User: The target is the head decoration protein.

Target sequence: MSMQEKFETTMDNLFAASQIMPVVNDSMTIKKSQGVLKRGALLDKDGNLCTVDSGKTTISEVYAVLAEDVDTASADKSAPVYLTGEFNEDALSFKTENSAAIADFKPSARKVGIFFKKSI

Starting nanobody, numbered sequentially along the chain: QVQLQESGGGLVQPGGSLRLSCAASGDTFNIYLMGWYRQAPGHQRELVAVKFLERAANYTESVKGRFTISRDNARKMVYLQMNSLKPEDTAVYYCNASQGNYWDDGDEPIYYWGQGTQVTVSS

Here is the predicted structure of the unmutated complex.
């Protein structure tokens, strides 16, 4: 098992400037064959990067936010995630095919305690 | 615009049980999260349990198996059943709730706190 942990000491913008609600941490299995997923990736409950289909009739339900970069090229990986929190939406990522936008994922995210905040 | 009112605290012997209640009133639409925190003298406020609409409850490690959070969405209530109480559970317990505003370009949750209810576990 590859233990590629990237230590990011930067003051990245993932968390919104003000954290009022609890951040709940966990780990989960991230499915293989998704390349390198970045800290801030939106994940569904199965460990897949969130996406929408053509016509947006099927929209991934957000489950967690990836807490560190993970390389999934050759194997499923166990990785730390945030189950809840207030996140800068500019630092979140998802599959952009089919004109996906961050707004597509807001309804499911807020139901599990994940809030997308703007830096206005 | 949301008021939280706790009840059910008190004095109990080690090994005993208490059930805390928290009622939400006012403009209670879109409450996505309700939970309990506690603060012992000389300590920072810590999460005890949280319940979301679409997620299993989460608990701090020291209370797992002893405390159970439950939520009655129709009555806008959250409960904390506390069993097998220990002296280290002595604290002021605060109810909280998160209310979302999904009409804006970004989510801006509003976070509400109750005034707290004292739980004292001593022999």
């Amino acid at each position: 098992m590859s233990m590629q942990e990237k230590f990011e000491t930067t003051m990245d913008n993932l968390f919104a400037a003000s954290q009022i609600m609890p951040v709940v941490n966990d780990s989960m299995t991230i499915k293989k064959s998704q390349g390198v997923l970045k800290r801030g990736a939106l994940l569904d409950k199965d460990g897949n990067l969130c996406t929408v289909d053509s016509g947006k009739t099927t929209i991934s339900e957000v489950y967690a936010v990836l807490a560190e970069d993970v390389d999934t090229a050759s194997a499923d990986k166990s990785a730390p995630v945030y189950l809840t929190g207030e996140f800068n939406e500019d630092a979140l990522s998802f599959k952009t095919e089919n004109s996906a936008a961050i707004a597509d994922f807001k309804p499911s995210a807020r139901k599990v305690g994940i809030f997308f905040k703007k830096s206005i | 615009q949301v008021q939280l009112q706790e009840s059910g605290g008190g004095l109990v012997q080690p090994g005993g049980s208490l059930r805390l209640s928290c009622a939400a009133s006012g403009d209670t639409f879109n409450i996505y999260l309700m939970g309990w925190y506690r603060q012992a003298p000389g300590h920072q406020r810590e999460l005890v349990a949280v319940k979301f609409l679409e997620r299993a409850a989460n608990y701090t490690e020291s209370v797992k198996g002893r405390f159970t959070i439950s939520r009655d969405n129709a009555r806008k209530m959250v409960y904390l059943q506390m069993n097998s109480l220990k002296p280290e559970d002595t604290a002021v317990y605060y109810c909280n709730a998160s209310q979302g505003n999904y009409w804006d370009d970004g989510d801006e949750p509003i976070y509400y706190w109750g005034q707290g209810t004292q739980v004292t576990v001593s022999s």

Advisor: Every structure here is computed, and the effect of each swap is inferred from those predictions rather than measured.

User: If I swap the binder's tyrosine 102 to tryptophan, does predicted binding go down?

Advisor: No, it holds steady. Tyr102, in the CDR3 loop, rests against the target's Arg110, while tryptophan only grazes that residue. The larger ring brings no apparent benefit, so the starting design remains the template that the next step builds on.

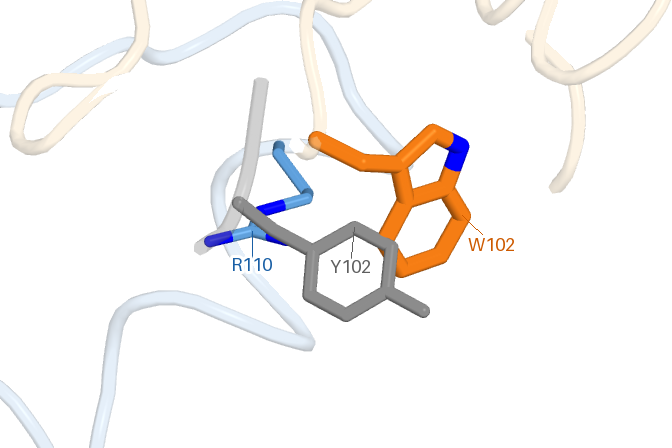
Tyrosine 102 to tryptophan beside Arg110, with the old side chain gray, the new one orange and the target's residues blue. These views use one predicted model apiece and draw its polar contacts as dashes; some don't hold up in repeat predictions, and the text doesn't count them.

User: Summarise the predicted consequence of tyrosine 102 to serine.

Advisor: Essentially unaltered binding. Serine removes the ring that lies on the target's Arg110, but the modelled pose is too uncertain to say what it touches. With large and small replacements faring alike, this ring seems dispensable. The template is unchanged.

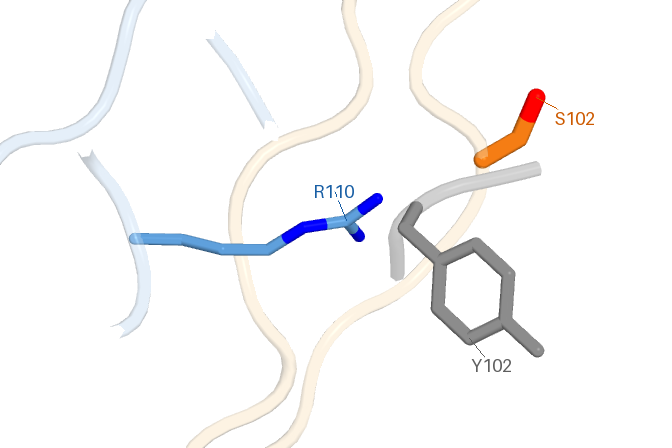
Tyrosine 102 to serine, with the target's Arg110.

User: Is valine 50 to isoleucine predicted to be deleterious?

Advisor: No, it is neutral. Val50, in CDR2, has no consistent contact with the target, and the isoleucine variant gives no reliable pose to interpret. Valine stays.

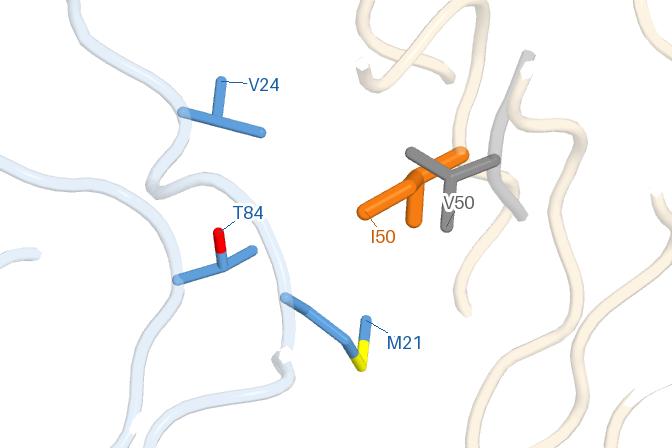
Valine 50 to isoleucine, with the target's Met21, Val24 and Thr84.

User: So if I introduce leucine 33 to methionine, does predicted binding drop?

Advisor: No, it goes up. In CDR1, Leu33 only brushes the target's Met21 and Pro22, whereas methionine settles against Met21. Its longer, flexible side chain probably reaches a nonpolar surface that branched leucine falls short of. Met33 joins the template.

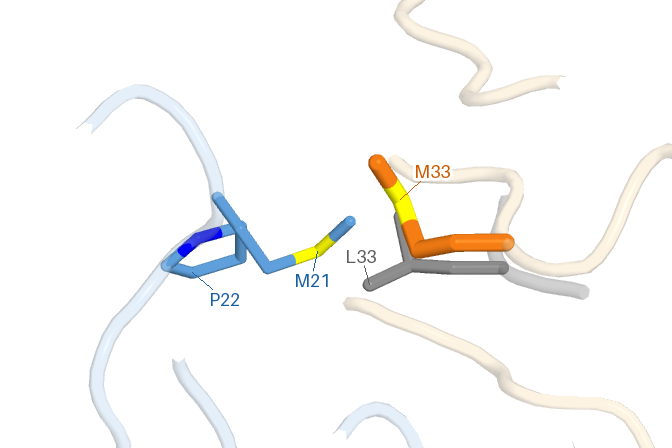
Leucine 33 to methionine, with the target's Met21 and Pro22.

User: What is the computed effect of proline 109 to leucine?

Advisor: Greatly enhanced binding. Pro109, in CDR3, sits against the target's Phe115. Leucine keeps that contact and also reaches the target's Glu86, although the binder's Glu108 stops packing against the target's Lys117. Leucine projects farther than the proline ring, so it likely covers more of these target strands, and it may also free the loop's backbone. Leu109 is carried forward.

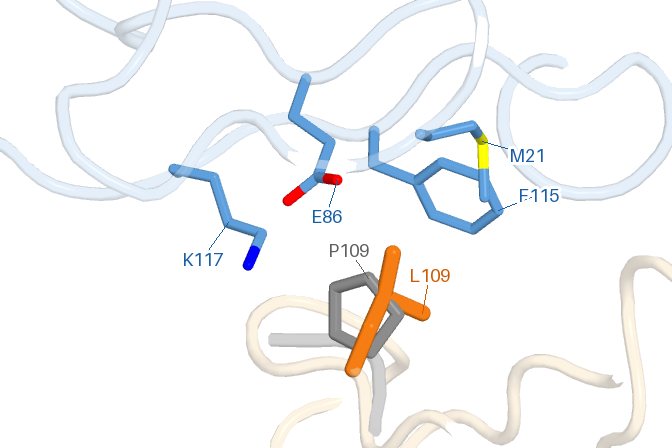
Proline 109 to leucine, with the target's Glu86, Phe115 and Lys117.

User: Is asparagine 58 to phenylalanine expected to harm binding?

Advisor: No, it is advantageous. Asn58, in CDR2, touches the target's Met3 and Val24. Phenylalanine gives up Met3 but spans Val24, Leu83 and Thr84, a largely nonpolar patch that plausibly suits a ring better than an amide.

Elsewhere, the binder's Arg55 gains packing on the target's Tyr63, and the binder's Asp107 gains packing on the target's Arg110 and a backbone hydrogen bond with its Phe116. The binder's Tyr111 loses a hydrogen bond to the target's Met21 backbone. Phe58 enters the template.

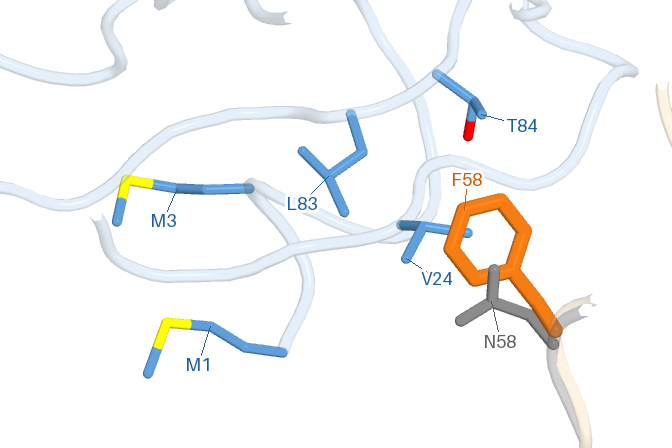
Asparagine 58 to phenylalanine, with the target's Met3, Val24, Leu83 and Thr84.

User: If I swap arginine 55 to isoleucine, does modelled binding go down?

Advisor: Yes, it drops sharply. Arg55, in CDR2, hydrogen-bonds to the backbone of the target's Tyr63, Leu83 and Val112 and packs against those same residues. The isoleucine variant has no dependable pose, but a short hydrocarbon side chain cannot donate hydrogen bonds, which likely explains the loss. The template keeps arginine.

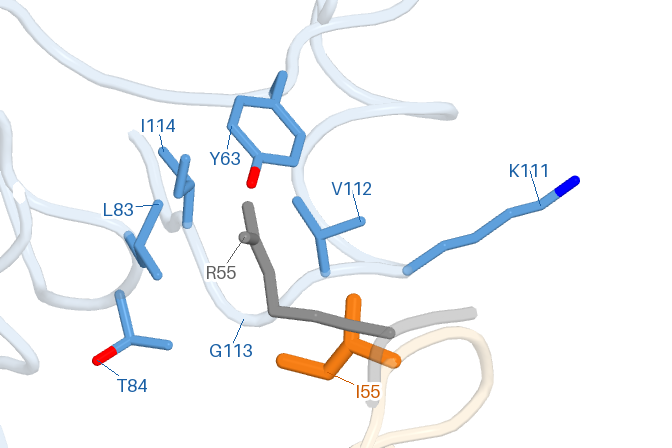
Arginine 55 to isoleucine, with the target's Tyr63, Leu83 and Val112.

User: Summarise what tyrosine 32 to valine does to predicted binding.

Advisor: It leaves it about the same. Tyr32, in CDR1, lies against the target's Arg110 and Phe115. Valine retains only Phe115, but the binder's Tyr102 picks up contact with Arg110 and may compensate. The swap is not adopted.

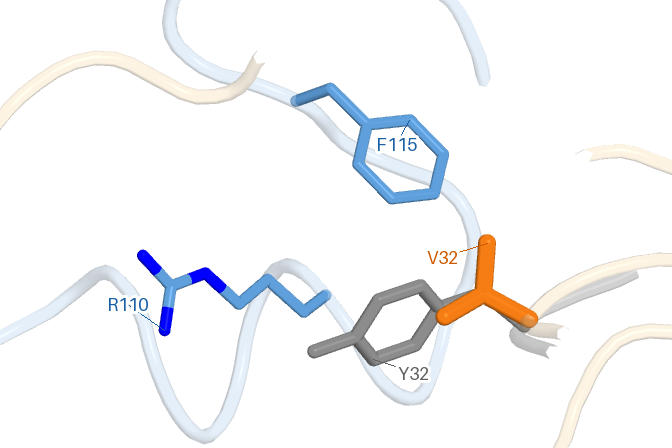
Tyrosine 32 to valine, with the target's Arg110 and Phe115.

User: Is aspartate 104 to serine deleterious in the predictions?

Advisor: No, it is neutral. Neither side chain at this CDR3 position holds a steady contact with the target, so removing the charge seems to cost little in this template. Asp104 stays.

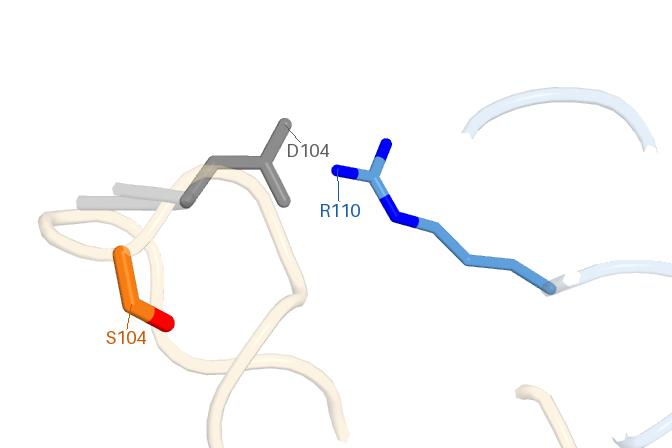
Aspartate 104 to serine, with the target's Arg110.

User: If I introduce serine 98 to alanine together with glycine 106 to phenylalanine, does predicted binding fall?

Advisor: No, it rises. Both positions are in CDR3. Ser98 skims the target's Met21, and alanine has no lasting contact. Gly106 has only glancing contact with the target's Lys106 and Phe116, while phenylalanine lies against the target's Lys118.

A ring along a lysine's hydrocarbon stem is a plausible gain, but neither swap is tested alone, so the credit belongs to the pair. Both go into the template.

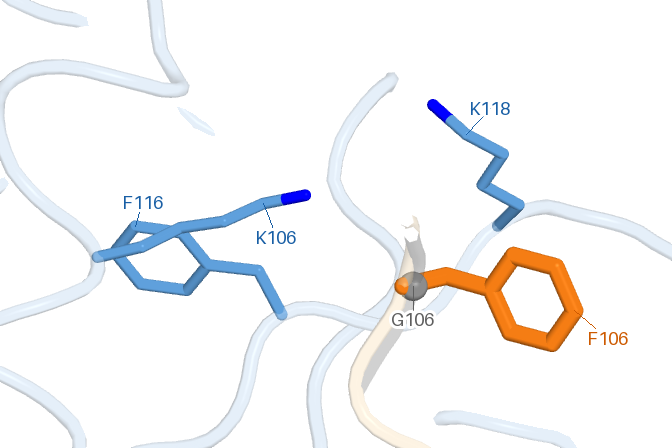
Glycine 106 to phenylalanine, with the target's Lys106, Phe116 and Lys118.

User: What is the expected consequence of leucine 53 to glutamate plus tyrosine 111 to histidine?

Advisor: Strongly reduced binding. At CDR2 position 53, glutamate preserves leucine's packing and backbone hydrogen bond with the target's Lys111. In CDR3, Tyr111 rests on the target's Ile20 and Met21 and hydrogen-bonds to its Glu86, whereas histidine keeps only Ile20. The visible losses are at position 111, but this step cannot divide the blame. Neither swap is kept.

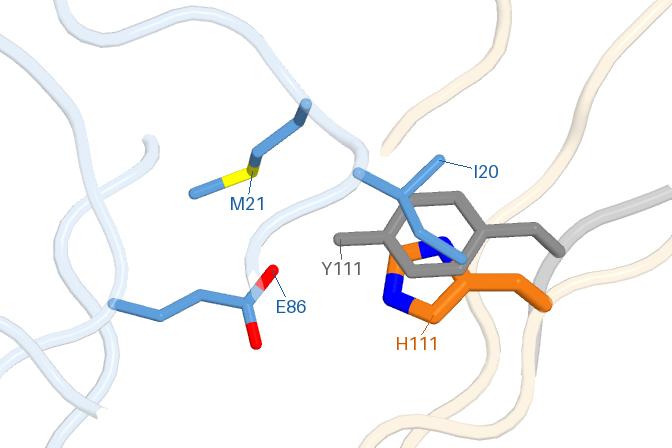
Tyrosine 111 to histidine, with the target's Ile20, Met21 and Glu86.

User: Is leucine 53 to tyrosine with arginine 55 to lysine predicted to be deleterious?

Advisor: Yes, severely. Tyr53 still touches the target's Lys111 but loses the backbone hydrogen bond. Lys55 still bonds to the backbone of the target's Tyr63 and Leu83, but loses the bond to Val112 and the packing on Leu83.

Lysine preserves the charge, yet its single amino group probably cannot span the acceptors that arginine's broad guanidinium group reaches. Either swap could contribute, and the template takes neither.

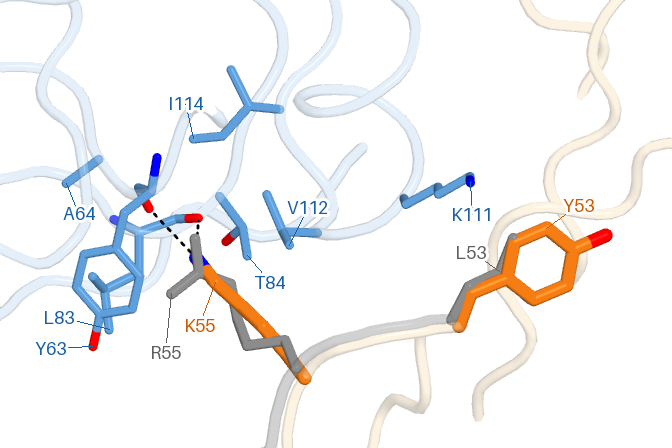
Arginine 55 to lysine and leucine 53 to tyrosine, with the target's Tyr63, Leu83, Lys111 and Val112.

User: So if I introduce tyrosine 111 to histidine alone, does computed binding go down?

Advisor: Yes, it drops. Histidine again holds the target's Ile20 but loses Met21 and the hydrogen bond to Glu86, probably because it is too short. The binder's Glu54 also comes close to the target's like-charged Glu61.

The earlier pairing with Glu53 fares worse still, which suggests that glutamate adds a cost its own contacts do not explain. Tyr111 stays.

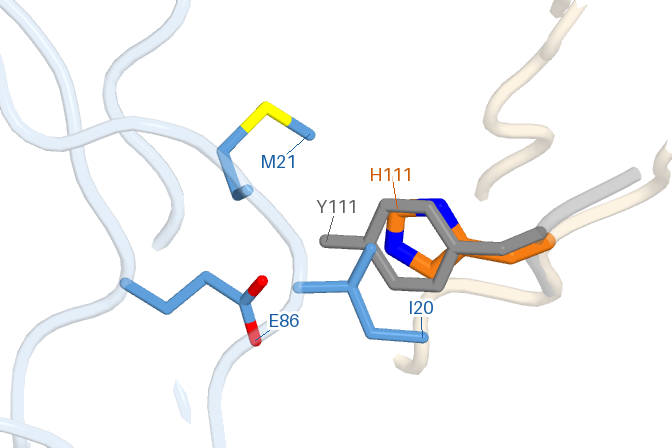
Tyrosine 111 to histidine on its own, with the target's Ile20, Met21 and Glu86.

User: Summarise the modelled effect of phenylalanine 52 to tyrosine.

Advisor: Reduced binding. Either ring at this CDR2 position nestles against the target's Met21, Thr84, Val112 and Gly113, so the contacts do not account for the difference. The added hydroxyl may be awkward to bury in a mostly nonpolar site. The template retains phenylalanine.

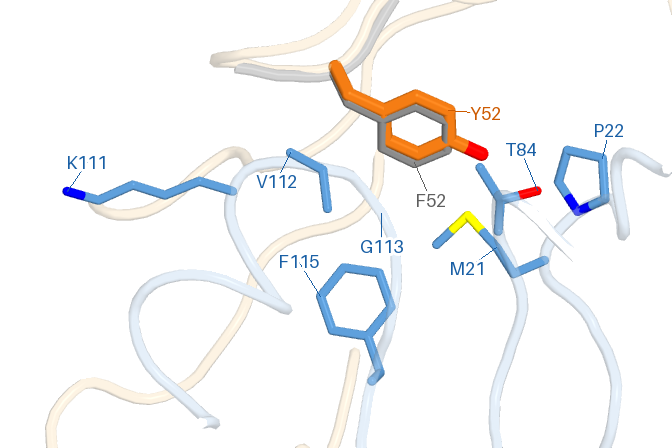
Phenylalanine 52 to tyrosine, with the target's Met21, Thr84, Val112 and Gly113.

User: Is arginine 55 to phenylalanine expected to be deleterious?

Advisor: Yes, very much so. Phenylalanine loses arginine's hydrogen bonds and packing with the target's Tyr63, Leu83 and Val112, and leans on its Lys111 instead. The pose shifts: the binder's Leu53 and Glu54 lose their backbone bonds to Lys111, while its Phe52 and Ala56 find new contacts with the target's Phe115 and Val112, respectively.

Taken with the isoleucine and lysine steps, this suggests that the site needs arginine's reach and hydrogen-bonding geometry, beyond mere bulk or charge. Arg55 remains.

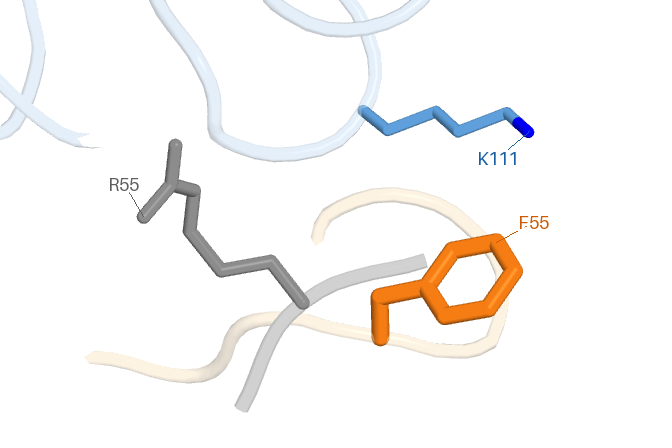
Arginine 55 to phenylalanine, with the old binder laid onto the new pose and the target's Lys111 drawn.

User: If I combine tyrosine 32 to valine with tyrosine 111 to histidine, does predicted binding decline?

Advisor: Yes, it does. Val32 keeps the target's Phe115 and leaves its Arg110, which the binder's Tyr102 again picks up. His111 once more loses the target's Met21 and Glu86. Valine alone is neutral on an earlier template and histidine alone is harmful on this one, so histidine is the likely cause. Both tyrosines stay.

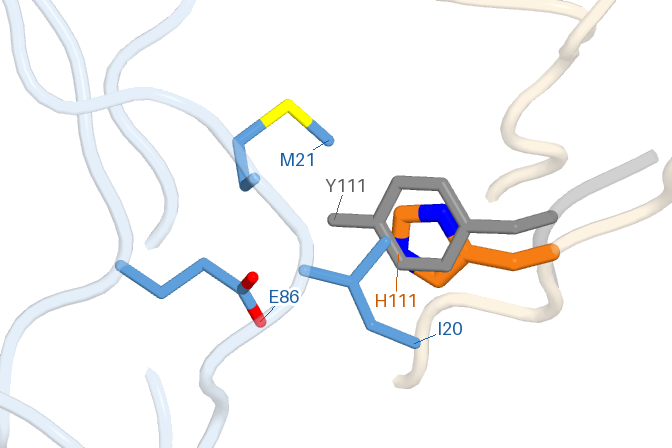
Tyrosine 111 to histidine, with the target's Ile20, Met21 and Glu86.

User: What do the predictions give for tyrosine 32 to arginine plus aspartate 107 to leucine?

Advisor: Reduced binding. Arg32 still touches the target's Arg110 and Phe115, but puts a positive charge beside Arg110. In CDR3, Asp107 forms a salt bridge with Arg110 and hydrogen-bonds to the target's Phe116 backbone through both side chain and main chain. Leucine keeps only the packing on Arg110 and Phe115.

The binder's Met33 gains contact with the target's Pro22, evidently without making up the loss. Repulsion and the missing polar bonds could each matter, and the pair is set aside.

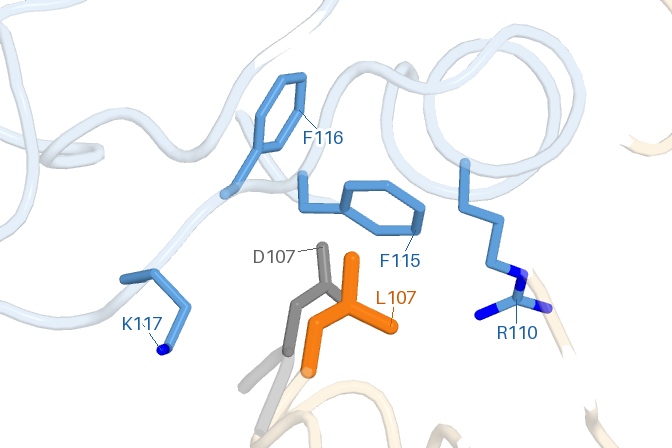
Aspartate 107 to leucine, with the target's Arg110, Phe115 and Phe116.

User: Is leucine 109 to isoleucine predicted to harm binding?

Advisor: Yes, it is deleterious. Isoleucine stays on the target's Phe115 but loses Glu86, and the binder's Glu54 approaches the target's like-charged Glu61. Proline also misses Glu86, so leucine's branching farther from the backbone probably supplies the useful reach. Leu109 is retained.

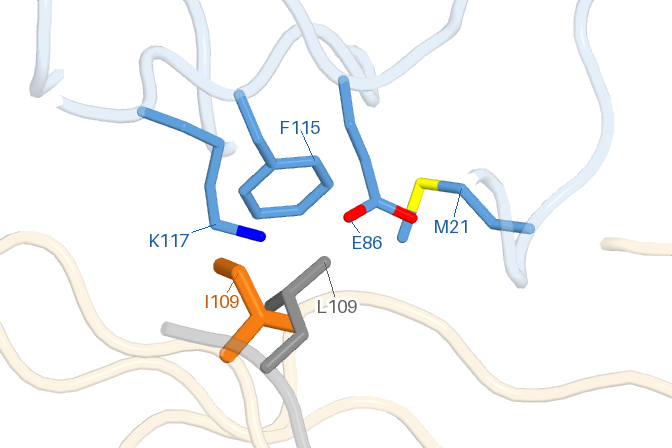
Leucine 109 to isoleucine, with the target's Glu86 and Phe115.

User: Which design comes out best overall?

Advisor: The template carrying leucine 33 to methionine, asparagine 58 to phenylalanine, serine 98 to alanine, glycine 106 to phenylalanine and proline 109 to leucine. It is predicted to bind far better than the start, with a confidently modelled interface.

Its sequence: QVQLQESGGGLVQPGGSLRLSCAASGDTFNIYMMGWYRQAPGHQRELVAVKFLERAAFYTESVKGRFTISRDNARKMVYLQMNSLKPEDTAVYYCNAAQGNYWDDFDELIYYWGQGTQVTVSS

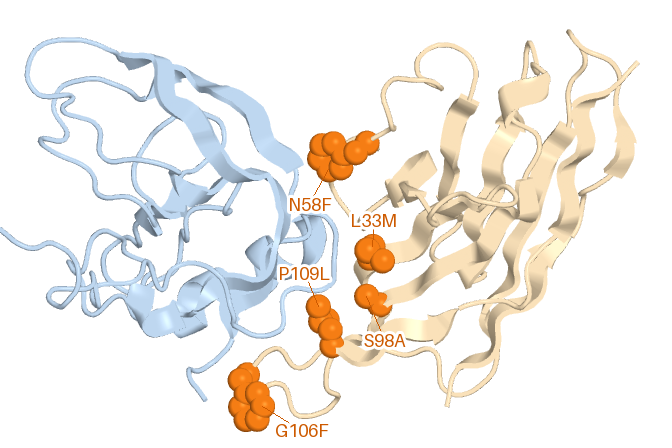
The whole final complex, with the target pale blue, the binder pale orange and the side chains that differ from the start as orange spheres.

User: What does this target want from a binder?

Advisor: The predictions favor CDR2 and CDR3 anchors supported by nonpolar packing. In CDR2, that means arginine at 55 to bond to the target's backbone at Tyr63, Leu83 and Val112, and phenylalanines at 52 and 58 for the surface around its Thr84. The binder's main chain at 53 and 54 pairs with the target's Lys111.

In CDR3, they favor leucine at 109 across the target's Glu86 and Phe115, and tyrosine at 111 to cover its Ile20 and Met21 while bonding to Glu86. CDR1 adds methionine at 33 against Met21. With evidence only from paired swaps, they also favor leucine at 53, Ala98 with Phe106, and aspartate at 107 facing the target's Arg110.

Binder positions 50 and 102 tolerate the swaps tried, and 32 accepts valine. Position 104 accepts serine on an earlier template, though Asp104 forms a salt bridge with the target's Arg110 in the final model.

The predictions argue against replacing Arg55, adding a hydroxyl at 52, using histidine at 111 or isoleucine at 109, and, less certainly, leaving a positive binder charge beside the target's Arg110 without an acidic partner.